Client: The target is a protein from Photorhabdus luminescens subsp. laumondii TTO1, genome segment 11/17.

Target sequence: MKTGIFTPYIPKDAISCVQYLRDDEGNDWYQIQEKFLEETIKFTFNKDGVITSISKDISSLFPIHLSVAELAPEDVPTEIIITDGWFFDGEKIIKRIYTLEEQRQQEKNQKSEKMIAANEVIQPLQDAIDLGIATNKEKALLLEWKRYRVSLNRIDTSLASEIIWPEQPK

Starting minibinder: MLEEIKRHFPDFKYIRRLEYYDAEGRKLIEYIFRKDNKVDLYVVYNKFWMVKFYNRVRNIRKHLAPESLEEAVRVVEQLIYVQFN

Computed backbone of the complex, before any changes:
Amino acid sequence: MKTGIFTPYIPKDAISCVQYLRDDEGNDWYQIQEKFLEETIKFTFNKDGVITSISKDISSLFPIHLSVAELAPEDVPTEIIITDGWFFDGEKIIKRIYTLEEQRQQEKNQKSEKMIAANEVIQPLQDAIDLGIATNKEKALLLEWKRYRVSLNRIDTSLASEIIWPEQPK
Amino acid sequence: MLEEIKRHFPDFKYIRRLEYYDAEGRKLIEYIFRKDNKVDLYVVYNKFWMVKFYNRVRNIRKHLAPESLEEAVRVVEQLIYVQFN
Repeated sequence: MKTGIFTPYIPKDAISCVQYLRDDEGNDWYQIQEKFLEETIKFTFNKDGVITSISKDISSLFPIHLSVAELAPEDVPTEIIITDGWFFDGEKIIKRIYTLEEQRQQEKNQKSEKMIAANEVIQPLQDAIDLGIATNKEKALLLEWKRYRVSLNRIDTSLASEIIWPEQPK
Repeated sequence: MLEEIKRHFPDFKYIRRLEYYDAEGRKLIEYIFRKDNKVDLYVVYNKFWMVKFYNRVRNIRKHLAPESLEEAVRVVEQLIYVQFN
């Protein structure tokens, strides 16, 4: 099942403050819900085909300026619930390419996480050196992690270019 | 906000809350209420009220955009009256 694009409308028998939608084929949203199969995955998508919401329960969707379609569960990628990076081409759900702004945010988050992890390793190693009880293995490890942290800190996540992450010490 | 909603719907029992994210990544909290095992309400506030009405007996679902909880009460009472009489 695939619908047109739903927009707000007021039917003749409208109840006050109840929200009504009608697609460009004249289908009322509340009435058309019964035509969807129970066991399918339902999803909303915009005019560009970008998936905006997904549910097994058709009644949980309210597609303002969106279309609705359904697919058998075996035709829906299992990872789709985890991300918003999916596109409906009219027949299949396929992975979309993230925008540069989205990529920059993902990279900024990665840098922050890697910096935190580096600091958690470095702090106790530095304490051992400061107390004069560090082993030679601990001294070498601290040097490697400090070099790694310096390389991380120098990465600029605001650039448009692809980031090459330094390799984490072993 | 839960206590404000409870005050407007004294005949409804609070069941639980759901947390989810809208298309813009904003966290929304949906409060779920039930009356007489016949009607469910799903109440959300995001700059405006959104109320989902579910008649469990007749399998009738309505989405409401009331301007206030007082309007939500009046419309819910109207829907119950119409659907159960």

Consultant: Every structure and every effect on binding here comes from computation, not experiment.

Client: Is R61Y in the binder an upgrade?

Consultant: No, a large predicted downgrade. In the parent, meaning the best design so far, R61 on strand 5 lies against target S59 and hydrogen-bonds to it. Tyrosine may lack the reach and flexibility to do the same, though the variant has no reliable pose to confirm that.

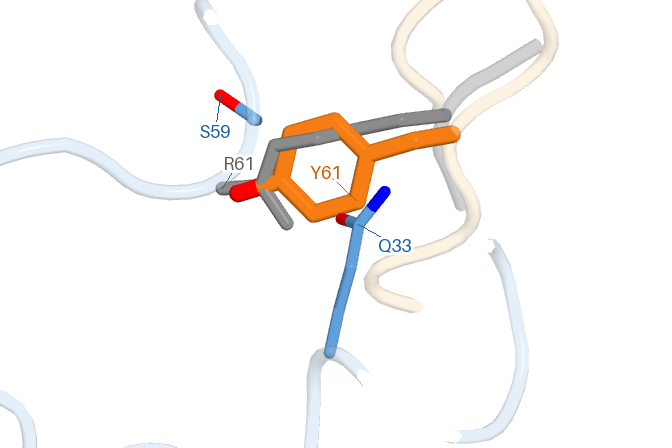
R61Y beside target Q33 and S59, with the old side chain gray, the new one orange and target residues blue. Each close-up shows one of several predicted models, with close polar atoms joined by dashes; the description keeps to bonds found in a majority of the models.

Client: What is the expected affinity change for E71I?

Consultant: A decrease. E71, on binder helix 2, rests against target C17. The variant's placement is uncertain, so I can only infer that a branched hydrocarbon suits this spot less than a flexible, polar side chain.

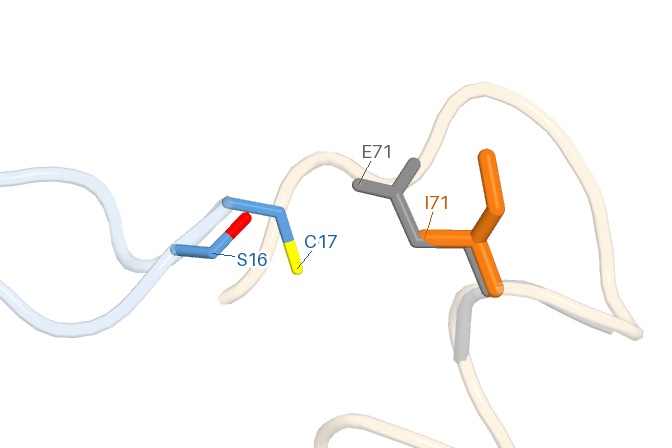
E71I laid onto the parent's pose, with target S16 and C17.

Client: Is binding preserved, improved or reduced following K62D?

Consultant: Reduced, by prediction. Binder K62, on strand 5, contacts target V18 and Y30, probably through its long carbon chain. Aspartate gives no dependable pose; it would shorten that chain and bring a negative charge near a largely nonpolar surface.

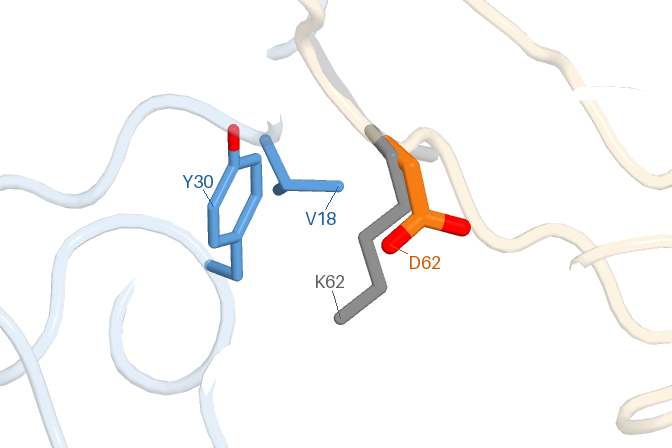
K62D overlaid on the parent's pose, with target V18 and Y30.

Client: Is L64N an upgrade?

Consultant: No, a steep computed downgrade. L64 on binder strand 5 makes a hydrophobic contact with target V18. Smaller, polar asparagine presumably cannot replace it, although the variant's contacts remain unresolved.

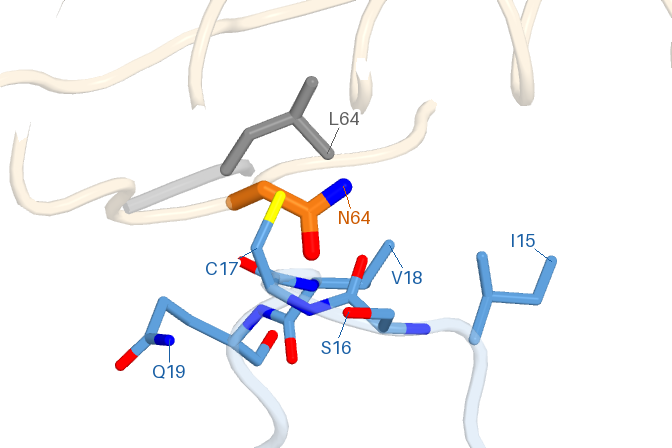
L64N on the parent's pose, with target I15 through Q19.

Client: How is affinity expected to change with L64P?

Consultant: It falls sharply. No trustworthy complex emerges, but proline would remove leucine's reach toward target V18. It also lacks a backbone NH and could distort the strand between binder H63 and A65, both of which pair with the target's backbone.

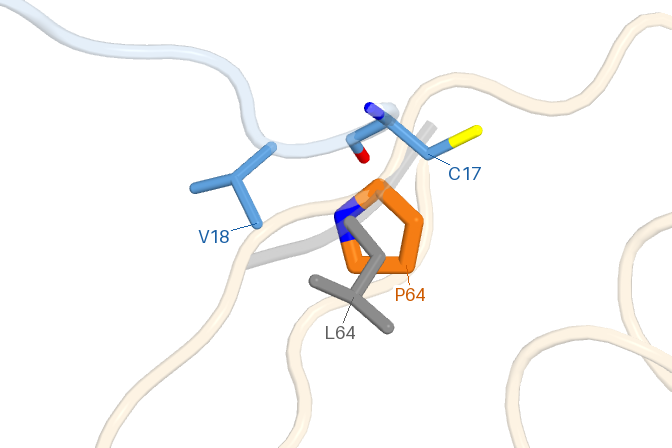
L64P near target C17 and V18.

Client: Does L64F preserve, improve or reduce binding?

Consultant: It greatly reduces predicted binding, and the pose is again uncertain. Phenylalanine is hydrophobic too, so the site beside target V18 seems to need leucine's size and shape as well as its greasiness.

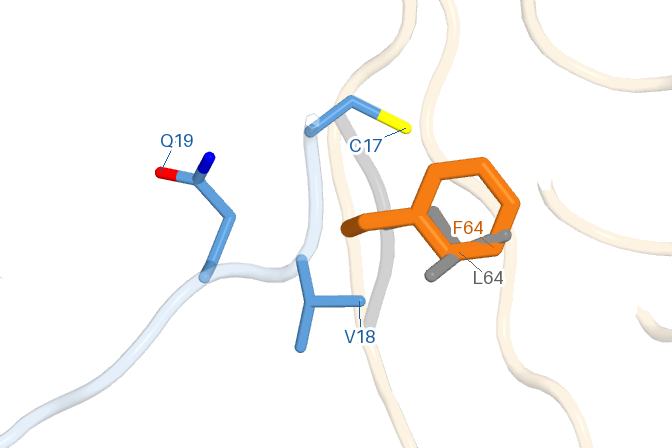
L64F superimposed on the parent's pose, with target C17, V18 and Q19.

Client: Is V75Y an upgrade?

Consultant: No, a major predicted downgrade. V75 on binder helix 2 sits against target C17. The variant cannot be placed reliably, perhaps because a tyrosine ring crowds the space between the helix and the target's loop.

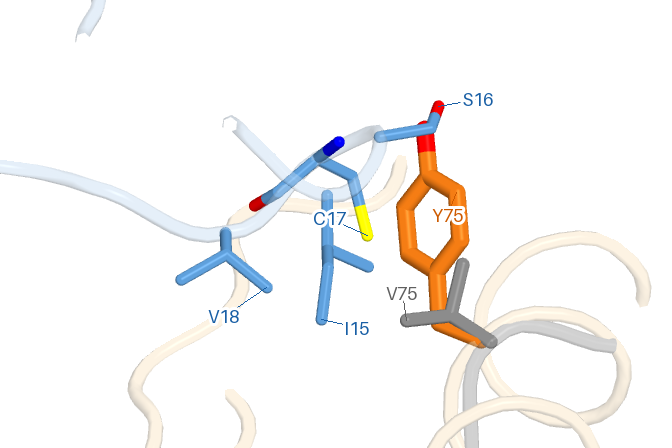
V75Y laid onto the parent's pose, with target I15 through V18.

Client: What affinity change is expected for V75W?

Consultant: A large decrease. Valine's compact contact with target C17 gives way to no clear arrangement. Tryptophan is bulkier still than tyrosine, which fits the idea that room is limited here.

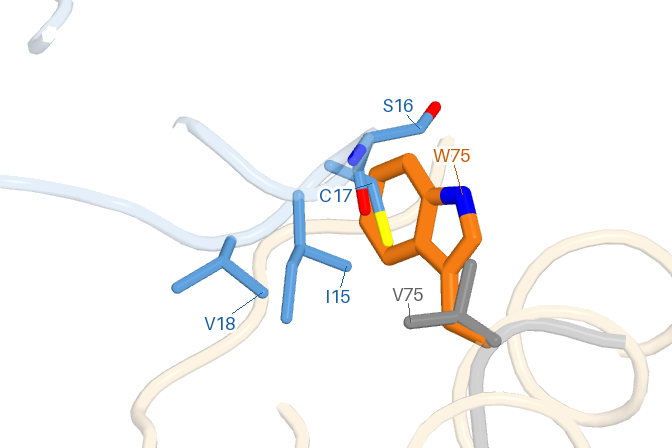
V75W on the parent's pose, with target I15 through V18.

Client: Is binding preserved, improved or reduced following P66Y?

Consultant: Much reduced, in the model. P66 lies in the binder loop after strand 5 and touches target C17. Its rigid ring may steady neighboring A65 for a backbone hydrogen bond to that cysteine. Tyrosine would relax the restraint, but there is no credible pose to check.

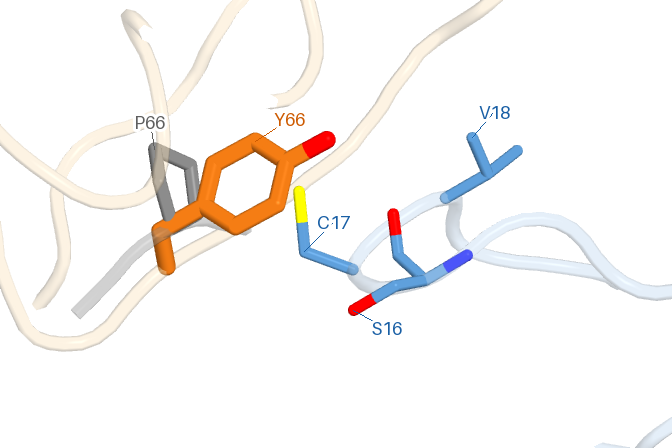
P66Y overlaid on the parent's pose, with target S16, C17 and V18.

Client: Is N59K an upgrade?

Consultant: Yes, a large predicted upgrade. Binder N59, on strand 5, has no lasting target contact, whereas lysine grazes target E38 and S59. Binder R61 gains a hydrogen bond to the backbone of target S59, while binder K62 loses contact with target V18. Attraction to the acidic E38 and better seating of the arginine plausibly account for the gain. This variant becomes the parent.

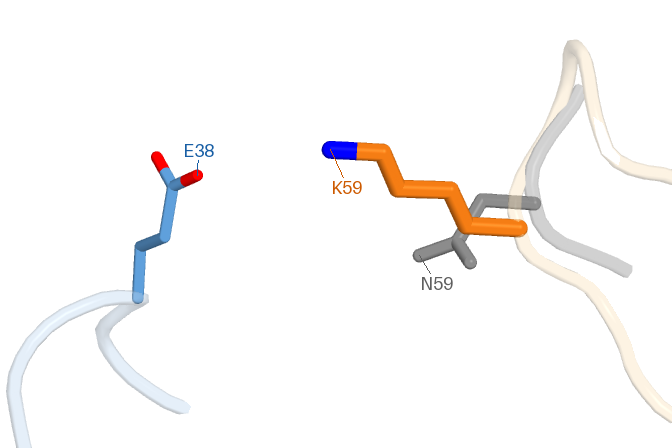
N59K near target E38, with the old binder laid onto the new pose.

Client: What is the expected affinity change for H63N?

Consultant: A large decrease. On strand 5, asparagine keeps histidine's backbone pairing with target Q19, its backbone hydrogen bond to target Y30 and its contact with target F62. Elsewhere, binder R61 loses its new hydrogen bond, binder Q78 leaves target I15, and binder K62 regains target V18. The local contacts do not explain the drop, though the histidine ring may fill the site better.

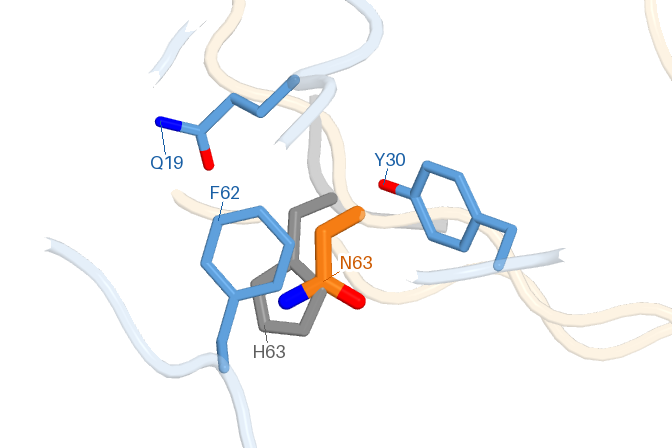
H63N with target Q19, Y30 and F62.

Client: Does V75G preserve, improve or reduce binding?

Consultant: It reduces computed binding. Where valine presses on target C17, glycine only brushes I15, S16 and C17, and the binder shifts. Its Q78 gains a hydrogen bond to the target S16 backbone, and its L79 reaches target I15 and V18. However, hydrogen bonds from binder E71 to target S16 and from binder R61 to the target S59 backbone disappear. Too little bulk apparently hurts as well, and glycine may loosen the helix.

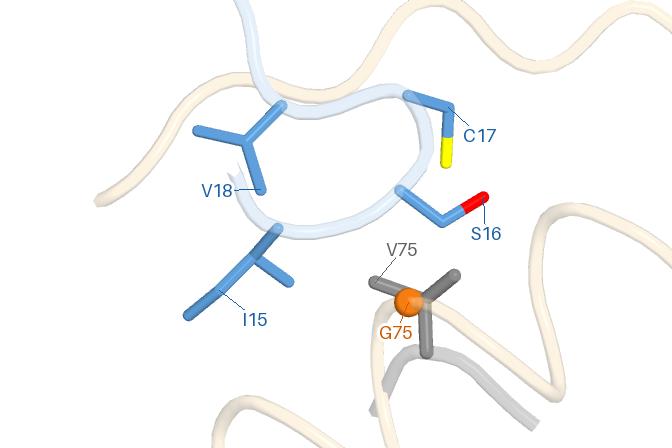
V75G beside target I15 through V18.

Client: Is Q78K an upgrade?

Consultant: No, more of a predicted sidegrade. Both side chains lean from binder helix 2 onto target I15, suggesting that their carbon stems matter more than their tips. The parent keeps Q78.

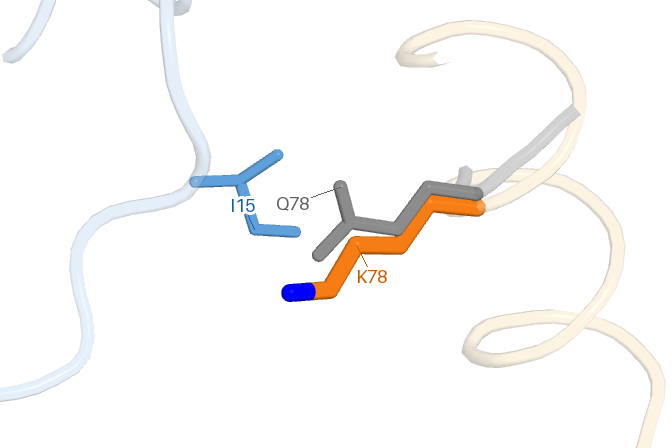
Q78K beside target I15.

Client: How is affinity expected to change with Y54R?

Consultant: It decreases. Y54 on binder strand 4 skims target S59, while arginine finds no consistent partner. Binder R61 picks up target S60 but loses its hydrogen bond to the S59 backbone. The tyrosine may therefore help indirectly, by positioning R61.

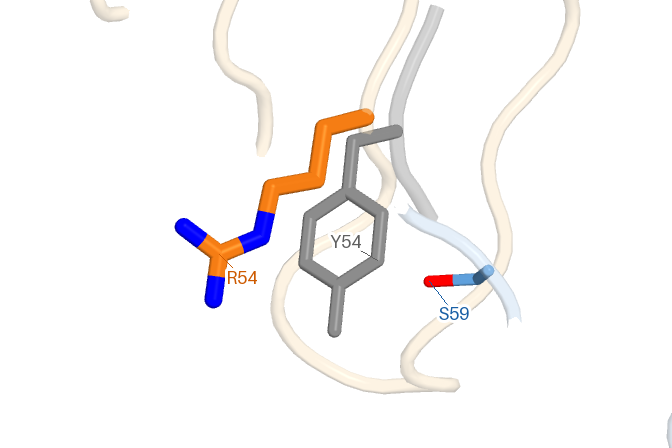
Y54R with target S59.

Client: Is binding preserved, improved or reduced following L64K?

Consultant: Heavily reduced, by prediction. In this parent, L64 nestles against target C17 and V18. Lysine yields no settled pose, and burying its charge there would probably be costly. As with the other replacements for L64, the likely need is a closely fitting nonpolar side chain.

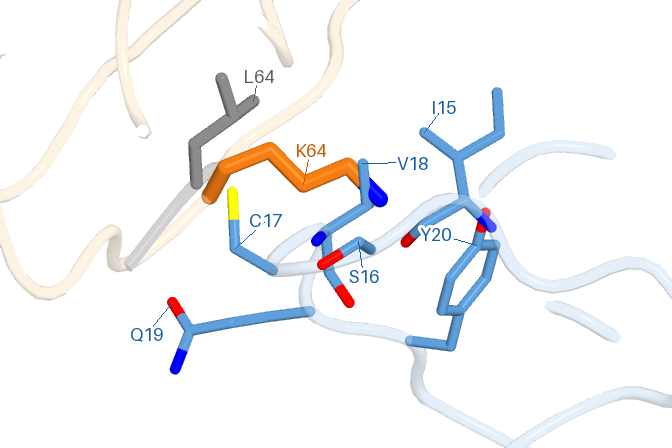
L64K laid onto the parent's pose, with target I15 through Y20.

Client: Is D11N an upgrade?

Consultant: No, a sidegrade in the model. Neither residue in this binder loop engages the target steadily, so removing the charge seems to matter little. The replacement is not carried forward.

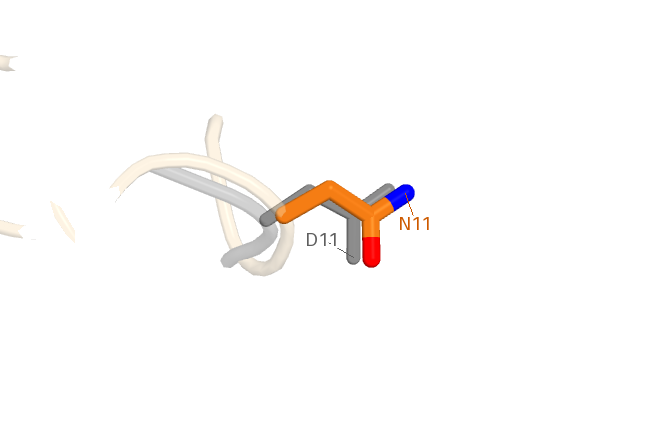
D11N, with no target residue close enough to draw.

Client: What is the expected affinity change for K62F?

Consultant: An increase. Like lysine, the binder's new phenylalanine lies against target Y30, and its uncharged ring probably matches that aromatic surface better. Binder H63 also gains packing against target Q19, and binder L79 against target I15. This step gives a new parent, carrying N59K+K62F.

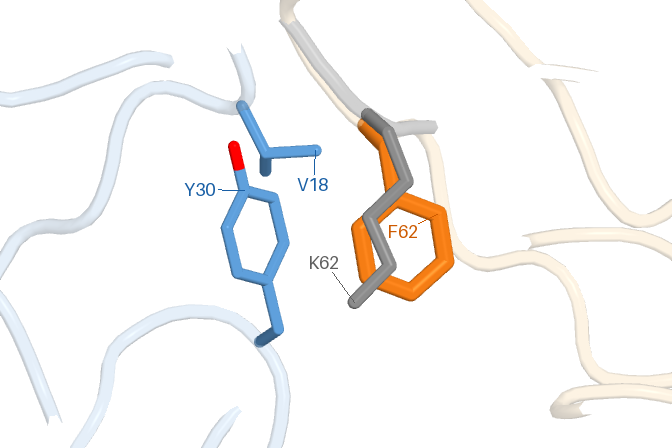
K62F with target V18 and Y30.

Client: Does F62I in the binder preserve, improve or reduce binding?

Consultant: It preserves predicted binding. Isoleucine keeps the contact with target Y30 and adds target V18, while binder L79 loses target I15. Nonpolar bulk thus appears sufficient, without an aromatic ring. The parent keeps phenylalanine.

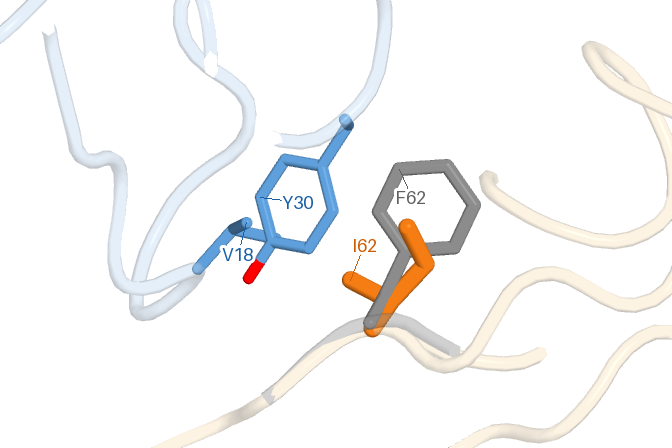
Binder F62I with target V18 and Y30.

Client: Which design ranks highest overall?

Consultant: N59K+K62F, which is predicted to bind far better than the start. Its interface is modelled with confidence and includes salt bridges from binder R58, K59 and R61 to target E34, E38 and D57, respectively.

Final sequence: MLEEIKRHFPDFKYIRRLEYYDAEGRKLIEYIFRKDNKVDLYVVYNKFWMVKFYNRVRKIRFHLAPESLEEAVRVVEQLIYVQFN

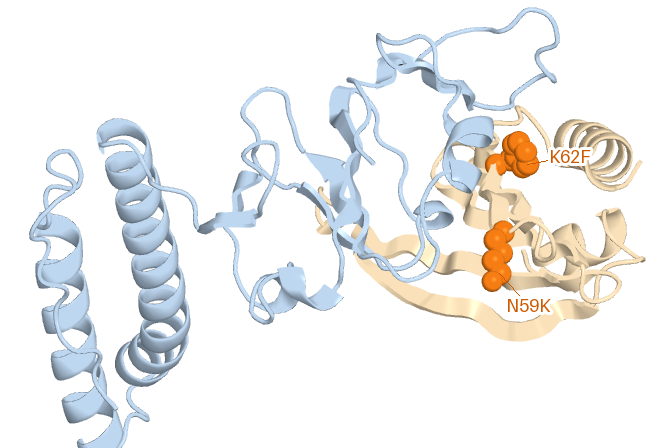
The whole final complex, with the target pale blue, the binder pale orange and the N59K+K62F side chains as orange spheres.

Client: What does this target want from a binder?

Consultant: The predictions favor a strand and adjoining loop that pair with the target's backbone, binder H63 with target Q19 and binder A65 with target C17. Around that pairing, they favor histidine at binder position 63, leucine at 64 against target V18, proline at 66, and phenylalanine or isoleucine at 62 against target Y30. Toward the target's acidic residues they favor positive charge, especially binder K59 and R61, with Y54 retained nearby.

On binder helix 2, the preference is for glutamate at 71 and compact valine at 75, facing target S16 and C17. Position 78 accepts glutamine or lysine against target I15.

The predictions disfavor aspartate at binder position 62, asparagine at 63, polar, charged, aromatic or strand-breaking replacements at 64, and either large rings or glycine at 75. Losing the hydrogen bond from binder R61 to the target S59 backbone is also a warning sign, since it repeatedly accompanies weaker predicted binding.